# Design review: a helical minibinder for an AsnC family transcriptional regulator

Target sequence: MKYPRNAASTRGARHLDNFDRAILRILQENNQTPQRQIAERVHLSAAAVQRRIAAMEDSGVIAANVAIVSPDVFHPAITIVVEVHLTSDRSTVVEPAKALFRGTKEIQQCYFVTGAGGFIMVIVVPSMTHYEALARRLFADNESVTTYRSLVVLDRVKSGTAIEIPMDE

Starting binder: SRERERAILKALREILDELLRLLSEFRREIKKYPPDSRDYRFYRDSIAHLERVFKIYYAYYQRRKR

Structure prediction before any mutation:
Amino acid sequence: MKYPRNAASTRGARHLDNFDRAILRILQENNQTPQRQIAERVHLSAAAVQRRIAAMEDSGVIAANVAIVSPDVFHPAITIVVEVHLTSDRSTVVEPAKALFRGTKEIQQCYFVTGAGGFIMVIVVPSMTHYEALARRLFADNESVTTYRSLVVLDRVKSGTAIEIPMDE
Amino acid sequence: SRERERAILKALREILDELLRLLSEFRREIKKYPPDSRDYRFYRDSIAHLERVFKIYYAYYQRRKR
Repeated sequence: MKYPRNAASTRGARHLDNFDRAILRILQENNQTPQRQIAERVHLSAAAVQRRIAAMEDSGVIAANVAIVSPDVFHPAITIVVEVHLTSDRSTVVEPAKALFRGTKEIQQCYFVTGAGGFIMVIVVPSMTHYEALARRLFADNESVTTYRSLVVLDRVKSGTAIEIPMDE
Repeated sequence: SRERERAILKALREILDELLRLLSEFRREIKKYPPDSRDYRFYRDSIAHLERVFKIYYAYYQRRKR
């Protein structure tokens, strides 16, 4: 289990006031919202909004600014939720598995979860043909994997990285 | 809308067609291996998985088609 890599991110989150939190809610809805419009909504000057956003980017409170590409733009993407169990929860088995999964482009999300040697992951592929080949390489032919269970997604009801941003006390 | 529903049905048909082609290929490939080989077990398990996925997508397709 690991803490966030950047301790500055943790410190920055502790000092967020309600103006910062309101700005973050707006940016999670639409990162392209003009700063003047943000300023009007949160009752600050545009300069103050700009300074607060820059500080949150510098500290890592805003972890990234990226485009989110629709999974269906190039072809209907298939999403599969996979439960994976390793032969052991020892670090000599788990750390190489983490490295393999971290380096696999088709794995959109991957979580090492409670229980012995367990991962839950979200895989996005262009076809079932691609998935079967990928699953063979990552799981079936992997001697560190005891079992895996594929749950093919019928509907992406809700997905994303947004978090609920609480009020400051 | 009627346009969105047609697009969903088209995508489901394409997935179902791919699954049938993949099942046909794997049913042929499995015959090349001894039953106690790792390759045979892979194809056996994959065929079973693909059959389950086909049934789920087919039921979903039929439900939306109505």

## The site

The target is an AsnC family transcriptional regulator, and the 66-residue binder meets it with two helices. Binder helix 1 lies against target S127 and the helical residues that follow it, M128, T129 and E132. Binder helix 2 runs from target R136 and A140, past E132, to the strand residues S150 and V152 and the loop residue L154.

All structures here are computed, and every verdict on binding is a prediction drawn from a modeled interface, not a measurement.

## The target helix and its first turn

Round 1 makes the change L50→Y on binder helix 2, where the leucine rests against target E132. Checked in silico, it looks like a downgrade from the starting design. The variant has no reliable placement on the target, so its contacts are unknown. A tyrosine may be too bulky for the space.

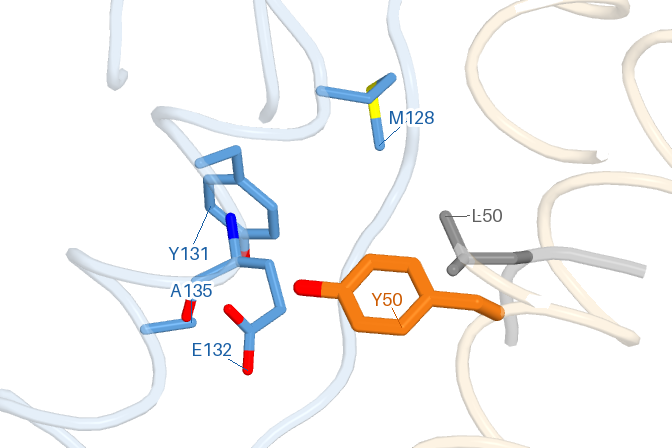
L50→Y near target M128, Y131, E132 and A135, with the old side chain in gray, the new one in orange and target residues in blue. Throughout, dashed lines are the polar contacts of just the one model drawn; some don't hold up in repeat predictions, and the text doesn't count them.

Round 2 combines F26→Y + D39→N. Binder F26 leans on target E132, and binder D39 forms a salt bridge with target R136. The pair is predicted to make the binder less potent than the current lead. No trustworthy complex emerges. Losing the charge opposite R136 is a plausible cost, but this round cannot separate the two changes.

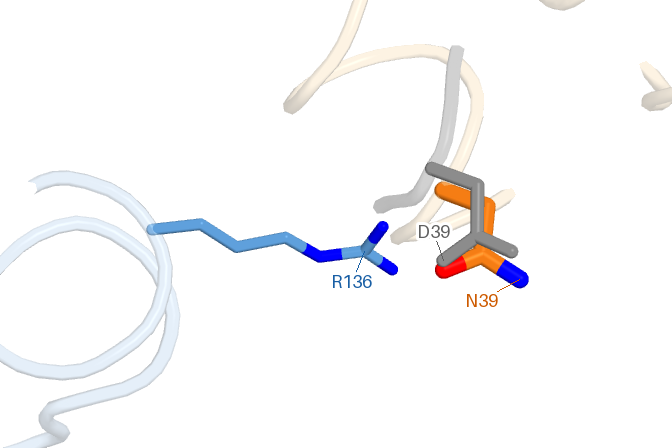
D39→N beside target R136.

Round 3 tries E18→Q on binder helix 1. The glutamate hydrogen-bonds to target S127 and T129 and to the backbone of M128 and T129. Put simply, the binder is expected to stick less tightly. Its bound position becomes uncertain. Backbone NH groups at the start of a helix suit a negative charge, so a neutral amide is probably a poorer cap for the target helix.

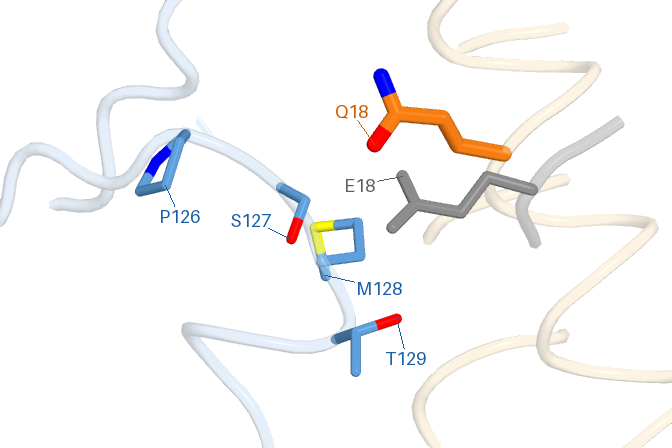
E18→Q with target P126, S127, M128 and T129.

Round 4 tests L50→F, again replacing the binder leucine that touches target E132. The predicted effect on binding is unfavorable, and the model cannot place the variant with confidence. Phenylalanine lacks tyrosine's hydroxyl, so the large, rigid ring they share is the likelier problem.

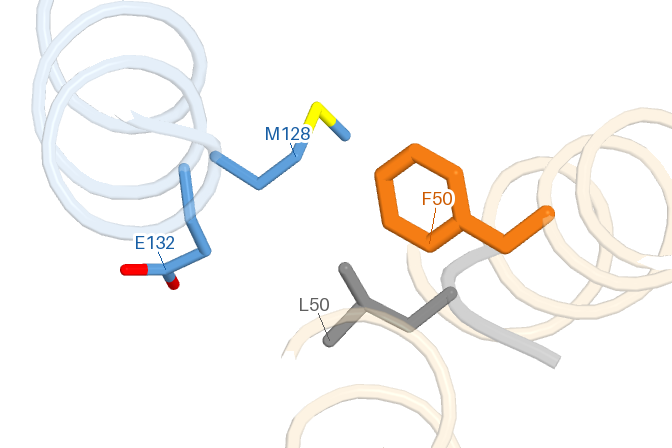
L50→F near target M128 and E132.

Round 5, E18→D, shortens the binder acid that bonds to target S127, M128 and T129. Judged against the current lead, the computed effect is a reduction in binding. There is no dependable structure to inspect, but charge alone appears insufficient: aspartate may not reach the same partners.

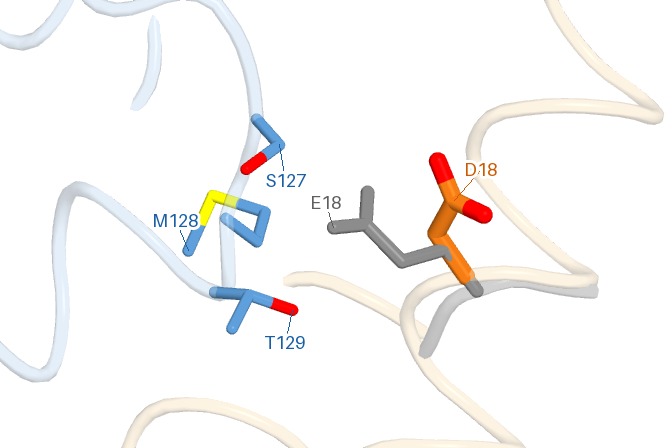
E18→D laid onto the earlier design's pose, with target S127, M128 and T129.

Round 6 puts a ring in place of that same capping glutamate with E18→H. In silico, this looks like a step down, and the binding geometry is unresolved. Histidine can form hydrogen bonds, but it presumably lacks the charge and shape that fit a carboxylate to this spot.

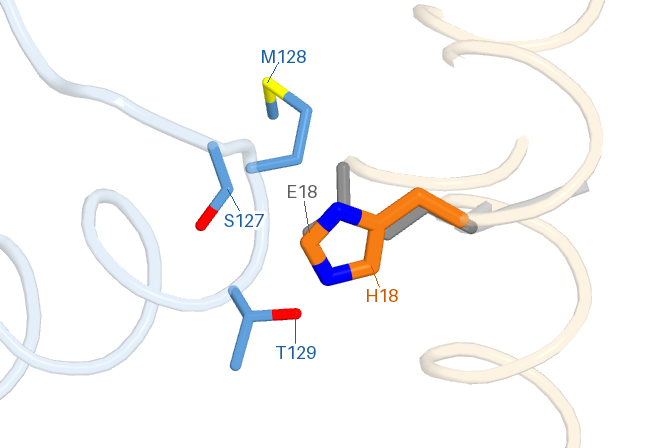
E18→H overlaid on the earlier pose, beside target S127, M128 and T129.

Round 7 makes L19→K, where the binder leucine sits against target M128. The model suggests a less potent binder than the current lead and gives it no clear docking position. Lysine likely pays a price for bringing a charge into a nonpolar contact.

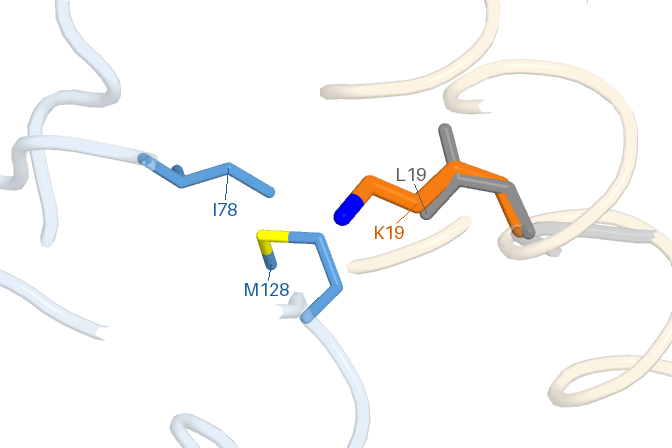
L19→K placed on the earlier pose, with target I78 and M128.

Round 8 tries F26→R at the binder ring that lies against target E132. In short, the variant is predicted to hold the target less tightly. An arginine could in principle pair with the glutamate, but no reliable structure supports that. Giving up the ring's packing may cost more than the charge returns.

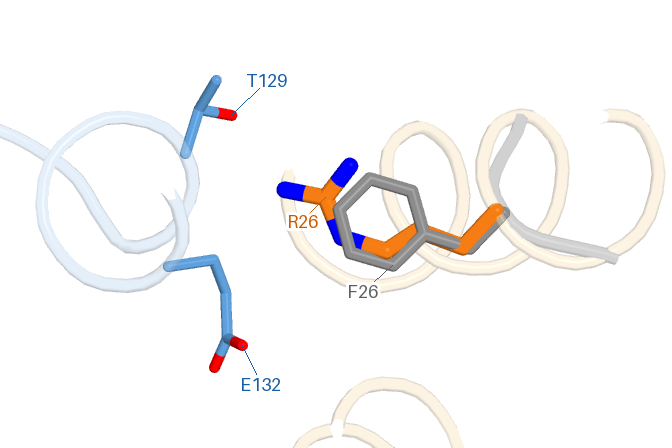
F26→R superimposed on the earlier pose, near target T129 and E132.

## Between the target helix and strand

Round 9 makes H49→F on binder helix 2, where the histidine touches target S150. The predicted effect on binding is strongly favorable, and this variant becomes the current lead. F49 keeps the S150 contact and also reaches target M128, Y131 and V152. A nonpolar ring seems to fill this largely hydrophobic recess much better than the polar imidazole, engaging helix and strand together.

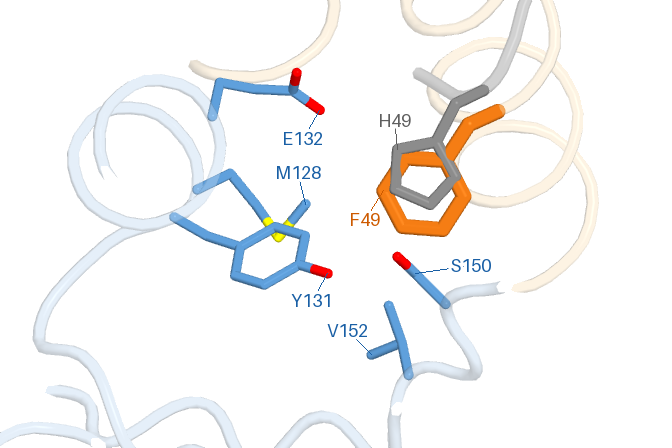
H49→F among target M128, Y131, E132, S150 and V152.

## Along the helix, from R136 to S127

Round 10 tests Y43→D. In the current lead, binder Y43 hydrogen-bonds to target R136. Against that lead, the modeled effect is a large reduction in binding. D43 does form a salt bridge with R136, so the contacts alone do not explain the loss. Possibly the ring's bulk matters, or another acid is unwelcome so near binder D39.

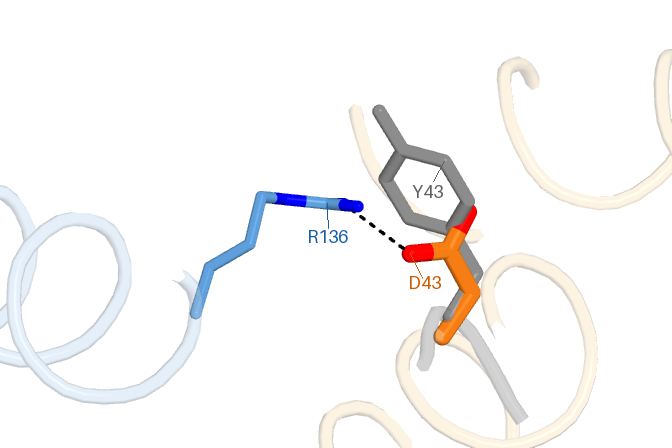
Y43→D beside target R136.

Round 11, E18→K, reverses the charge of the binder residue that caps target M128 and T129. Checked computationally, it looks like a severe downgrade. Even with F49 present, the binder finds no convincing position. Lysine cannot accept hydrogen bonds from backbone NH groups, and its charge is probably disfavored at the start of a helix.

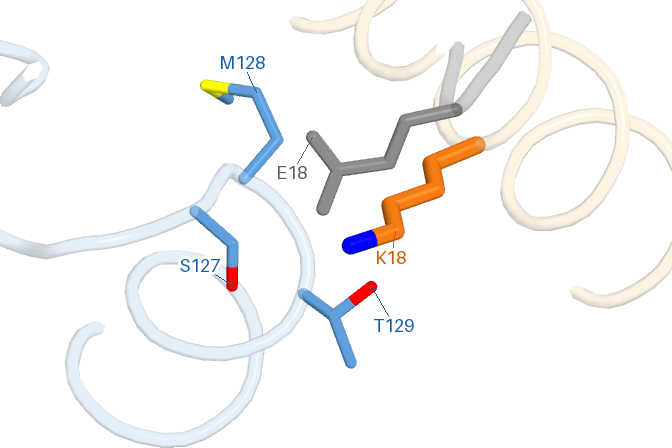
E18→K with target S127, M128 and T129.

Round 12 makes L22→V, at a binder leucine that covers target M128 and T129. The change is expected to leave the binder less potent than the current lead. V22 only grazes T129 and loses M128, which suggests that valine is too short to span the gap.

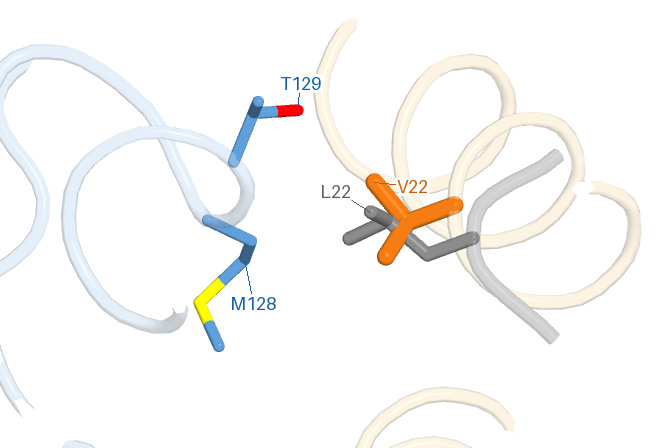
L22→V opposite target M128 and T129.

Round 13 tries E18→I, putting a hydrocarbon where the glutamate both touches and hydrogen-bonds to the first turn of the target helix. Put simply, the predicted grip is far looser. No well-defined complex results. Isoleucine would leave the target's backbone donors without a partner, which fits the view that this position needs both a carboxylate and enough reach.

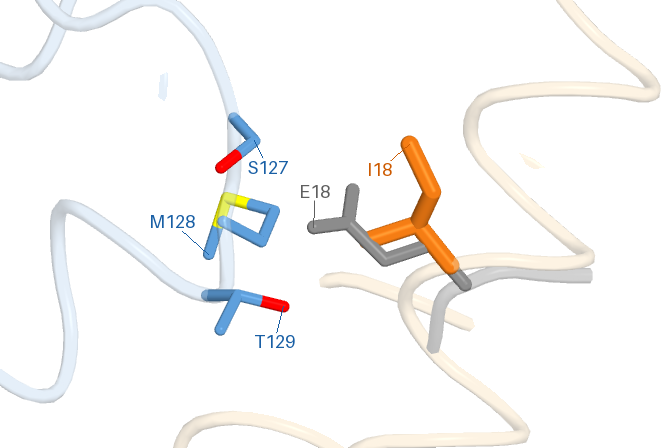
E18→I laid onto the earlier pose, with target S127, M128 and T129.

## The strand and loop at V152 and L154

Round 14 combines I56→D + Y57→I. Binder I56 contacts target L154, while binder Y57 lies against V152 and L154. The prediction rates the effect on binding as favorable, and both changes join F49 in the current lead.

D56 has no lasting target contact and I57 only brushes V152 and L154, but binder Y60 now settles against L154. Repacking at this end of helix 2 may account for the gain, though neither change can be credited alone.

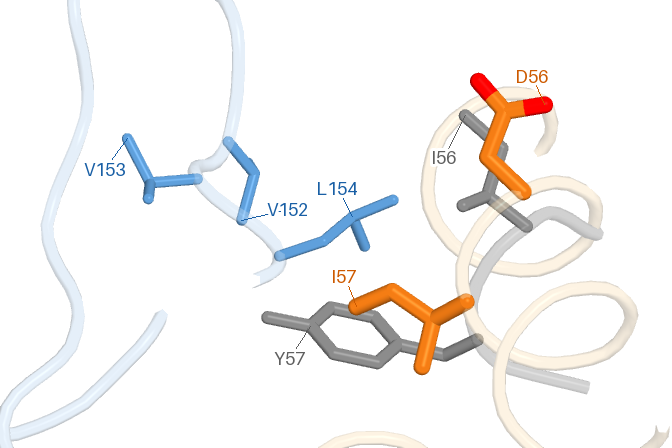
I56→D + Y57→I near target V152, V153 and L154.

## The helix face and its surroundings

Round 15 pairs L22→I + R38→I. Binder L22 rests on target M128 and T129, and binder R38 skims target A140, D141 and E143. Judged against the current lead, the computed effect is weaker binding. I22 keeps the same partners, I38 makes no steady contact, and the hydrogen bond from binder Y43 to target R136 disappears. That loss, the altered branching at position 22 or the removal of a positive charge near target acids could each contribute.

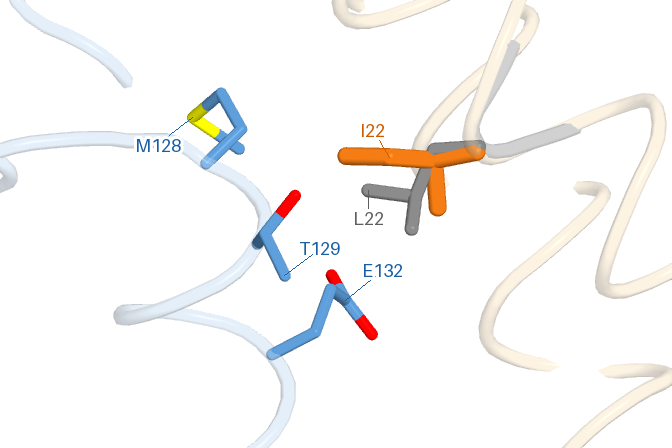
L22→I with target M128, T129 and E132.

Round 16 makes A7→E early in binder helix 1, where the alanine has no persistent contact with the target. In silico it looks like a wash, and the change is not kept. E7 also stays clear of the target, which probably explains the indifference.

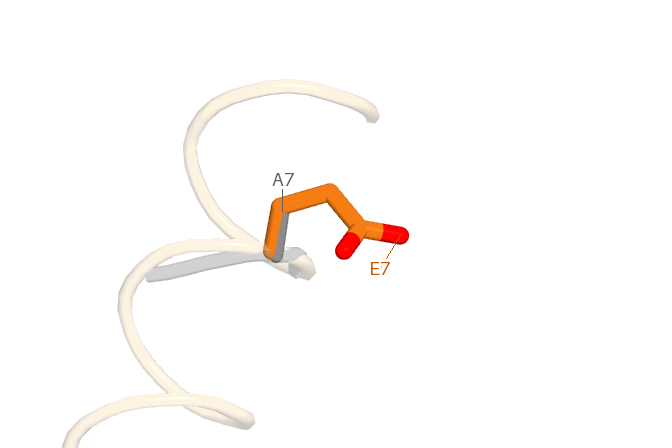
A7→E, with no target residue close enough to be drawn.

Round 17 tests F26→Y alone, at the binder ring resting on target E132. The model suggests a more potent binder, and the variant becomes the current lead. Y26 preserves the packing and adds a hydrogen bond to E132, the likely source of the gain. This casts suspicion on D39→N in round 2, although the binder has since changed elsewhere.

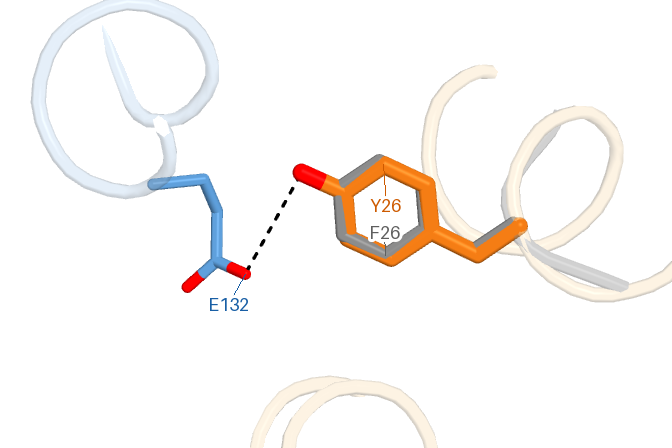
F26→Y beside target E132.

## The contacts at V152 and E132

Round 18 makes V53→A, where the binder valine meets target V152. In plain terms, the binder is predicted to stick about as before, and the current lead keeps its valine. A53 makes only glancing contact with V152, so close packing from this position seems to matter little, perhaps because binder F49 also covers that residue.

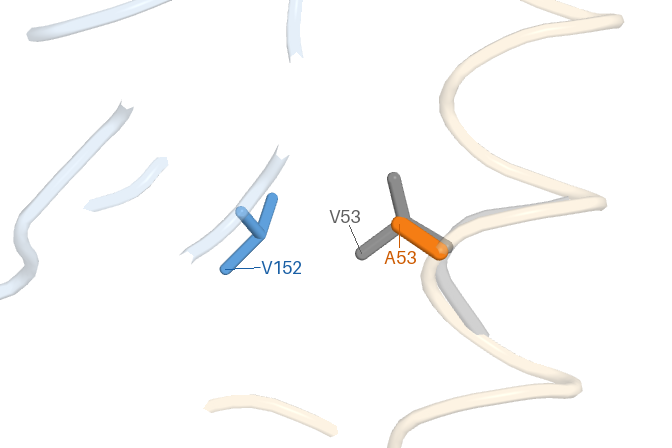
V53→A opposite target V152.

Round 19, Y26→G, removes the binder side chain that lies against target E132 and hydrogen-bonds to it. The predicted effect on binding is unfavorable, so Y26 stays. G26 has no stable target contact, and the bond from binder Y43 to target R136 is lost as well. Beyond the missing contacts, glycine may loosen helix 1.

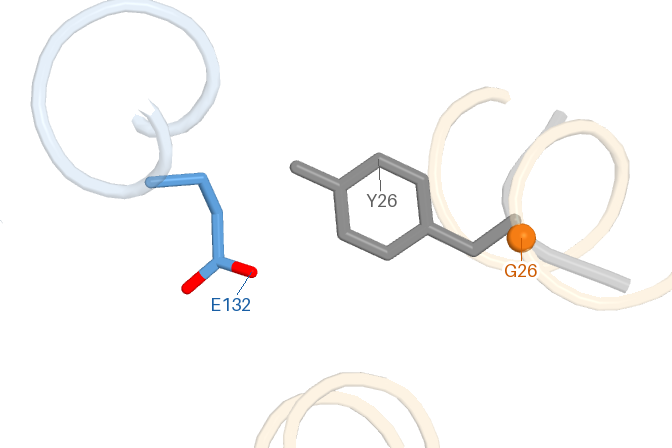
Y26→G near target E132.

## The whole interface

The best design overall is the one from round 17, carrying F26→Y + H49→F + I56→D + Y57→I. It is predicted to bind far better than the start, and its interface is modeled with confidence.

Final binder: SRERERAILKALREILDELLRLLSEYRREIKKYPPDSRDYRFYRDSIAFLERVFKDIYAYYQRRKR

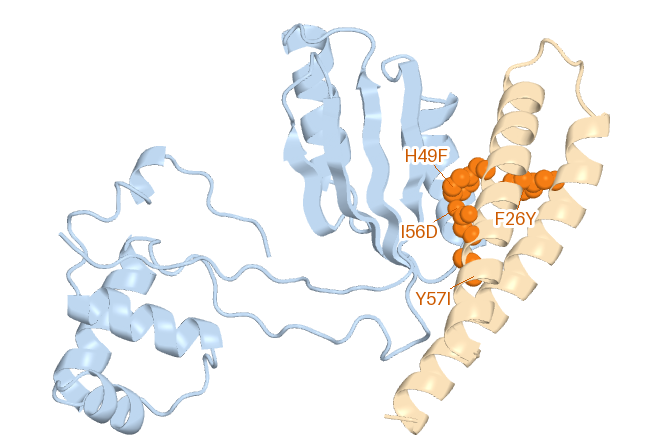
The whole final complex, with the target in pale blue, the binder in pale orange and side chains that differ from the start as orange spheres.

On binder helix 1, the predictions favor glutamate at position 18 to cap the target helix at S127, M128 and T129. Glutamine, aspartate, histidine, lysine and isoleucine all fall short there. They favor leucines at 19 and 22 against target M128, and at 26 a tyrosine that offers target E132 both a ring and a hydroxyl. Binder A11 and I15 touch target P76 and I78, respectively, but remain untested.

On binder helix 2, the largest predicted gain comes from phenylalanine at 49, set among target M128, Y131, S150 and V152. Next to it, position 50 favors leucine over either aromatic tried. Target R136 is held by binder D39, F42 and Y43, and binder S46 hydrogen-bonds to target E132, though of these binder residues only Y43 is tested alone. D56 and I57 are favored as a pair, with Y60 covering target L154, while positions 7 and 53 tolerate the changes tried.

The predictions argue against replacing binder E18, putting lysine at 19, shortening L22, removing the ring at 26 or adding one at 50. They also caution against trading a binder ring for a charge simply because the target offers the opposite charge nearby, as at positions 26 and 43.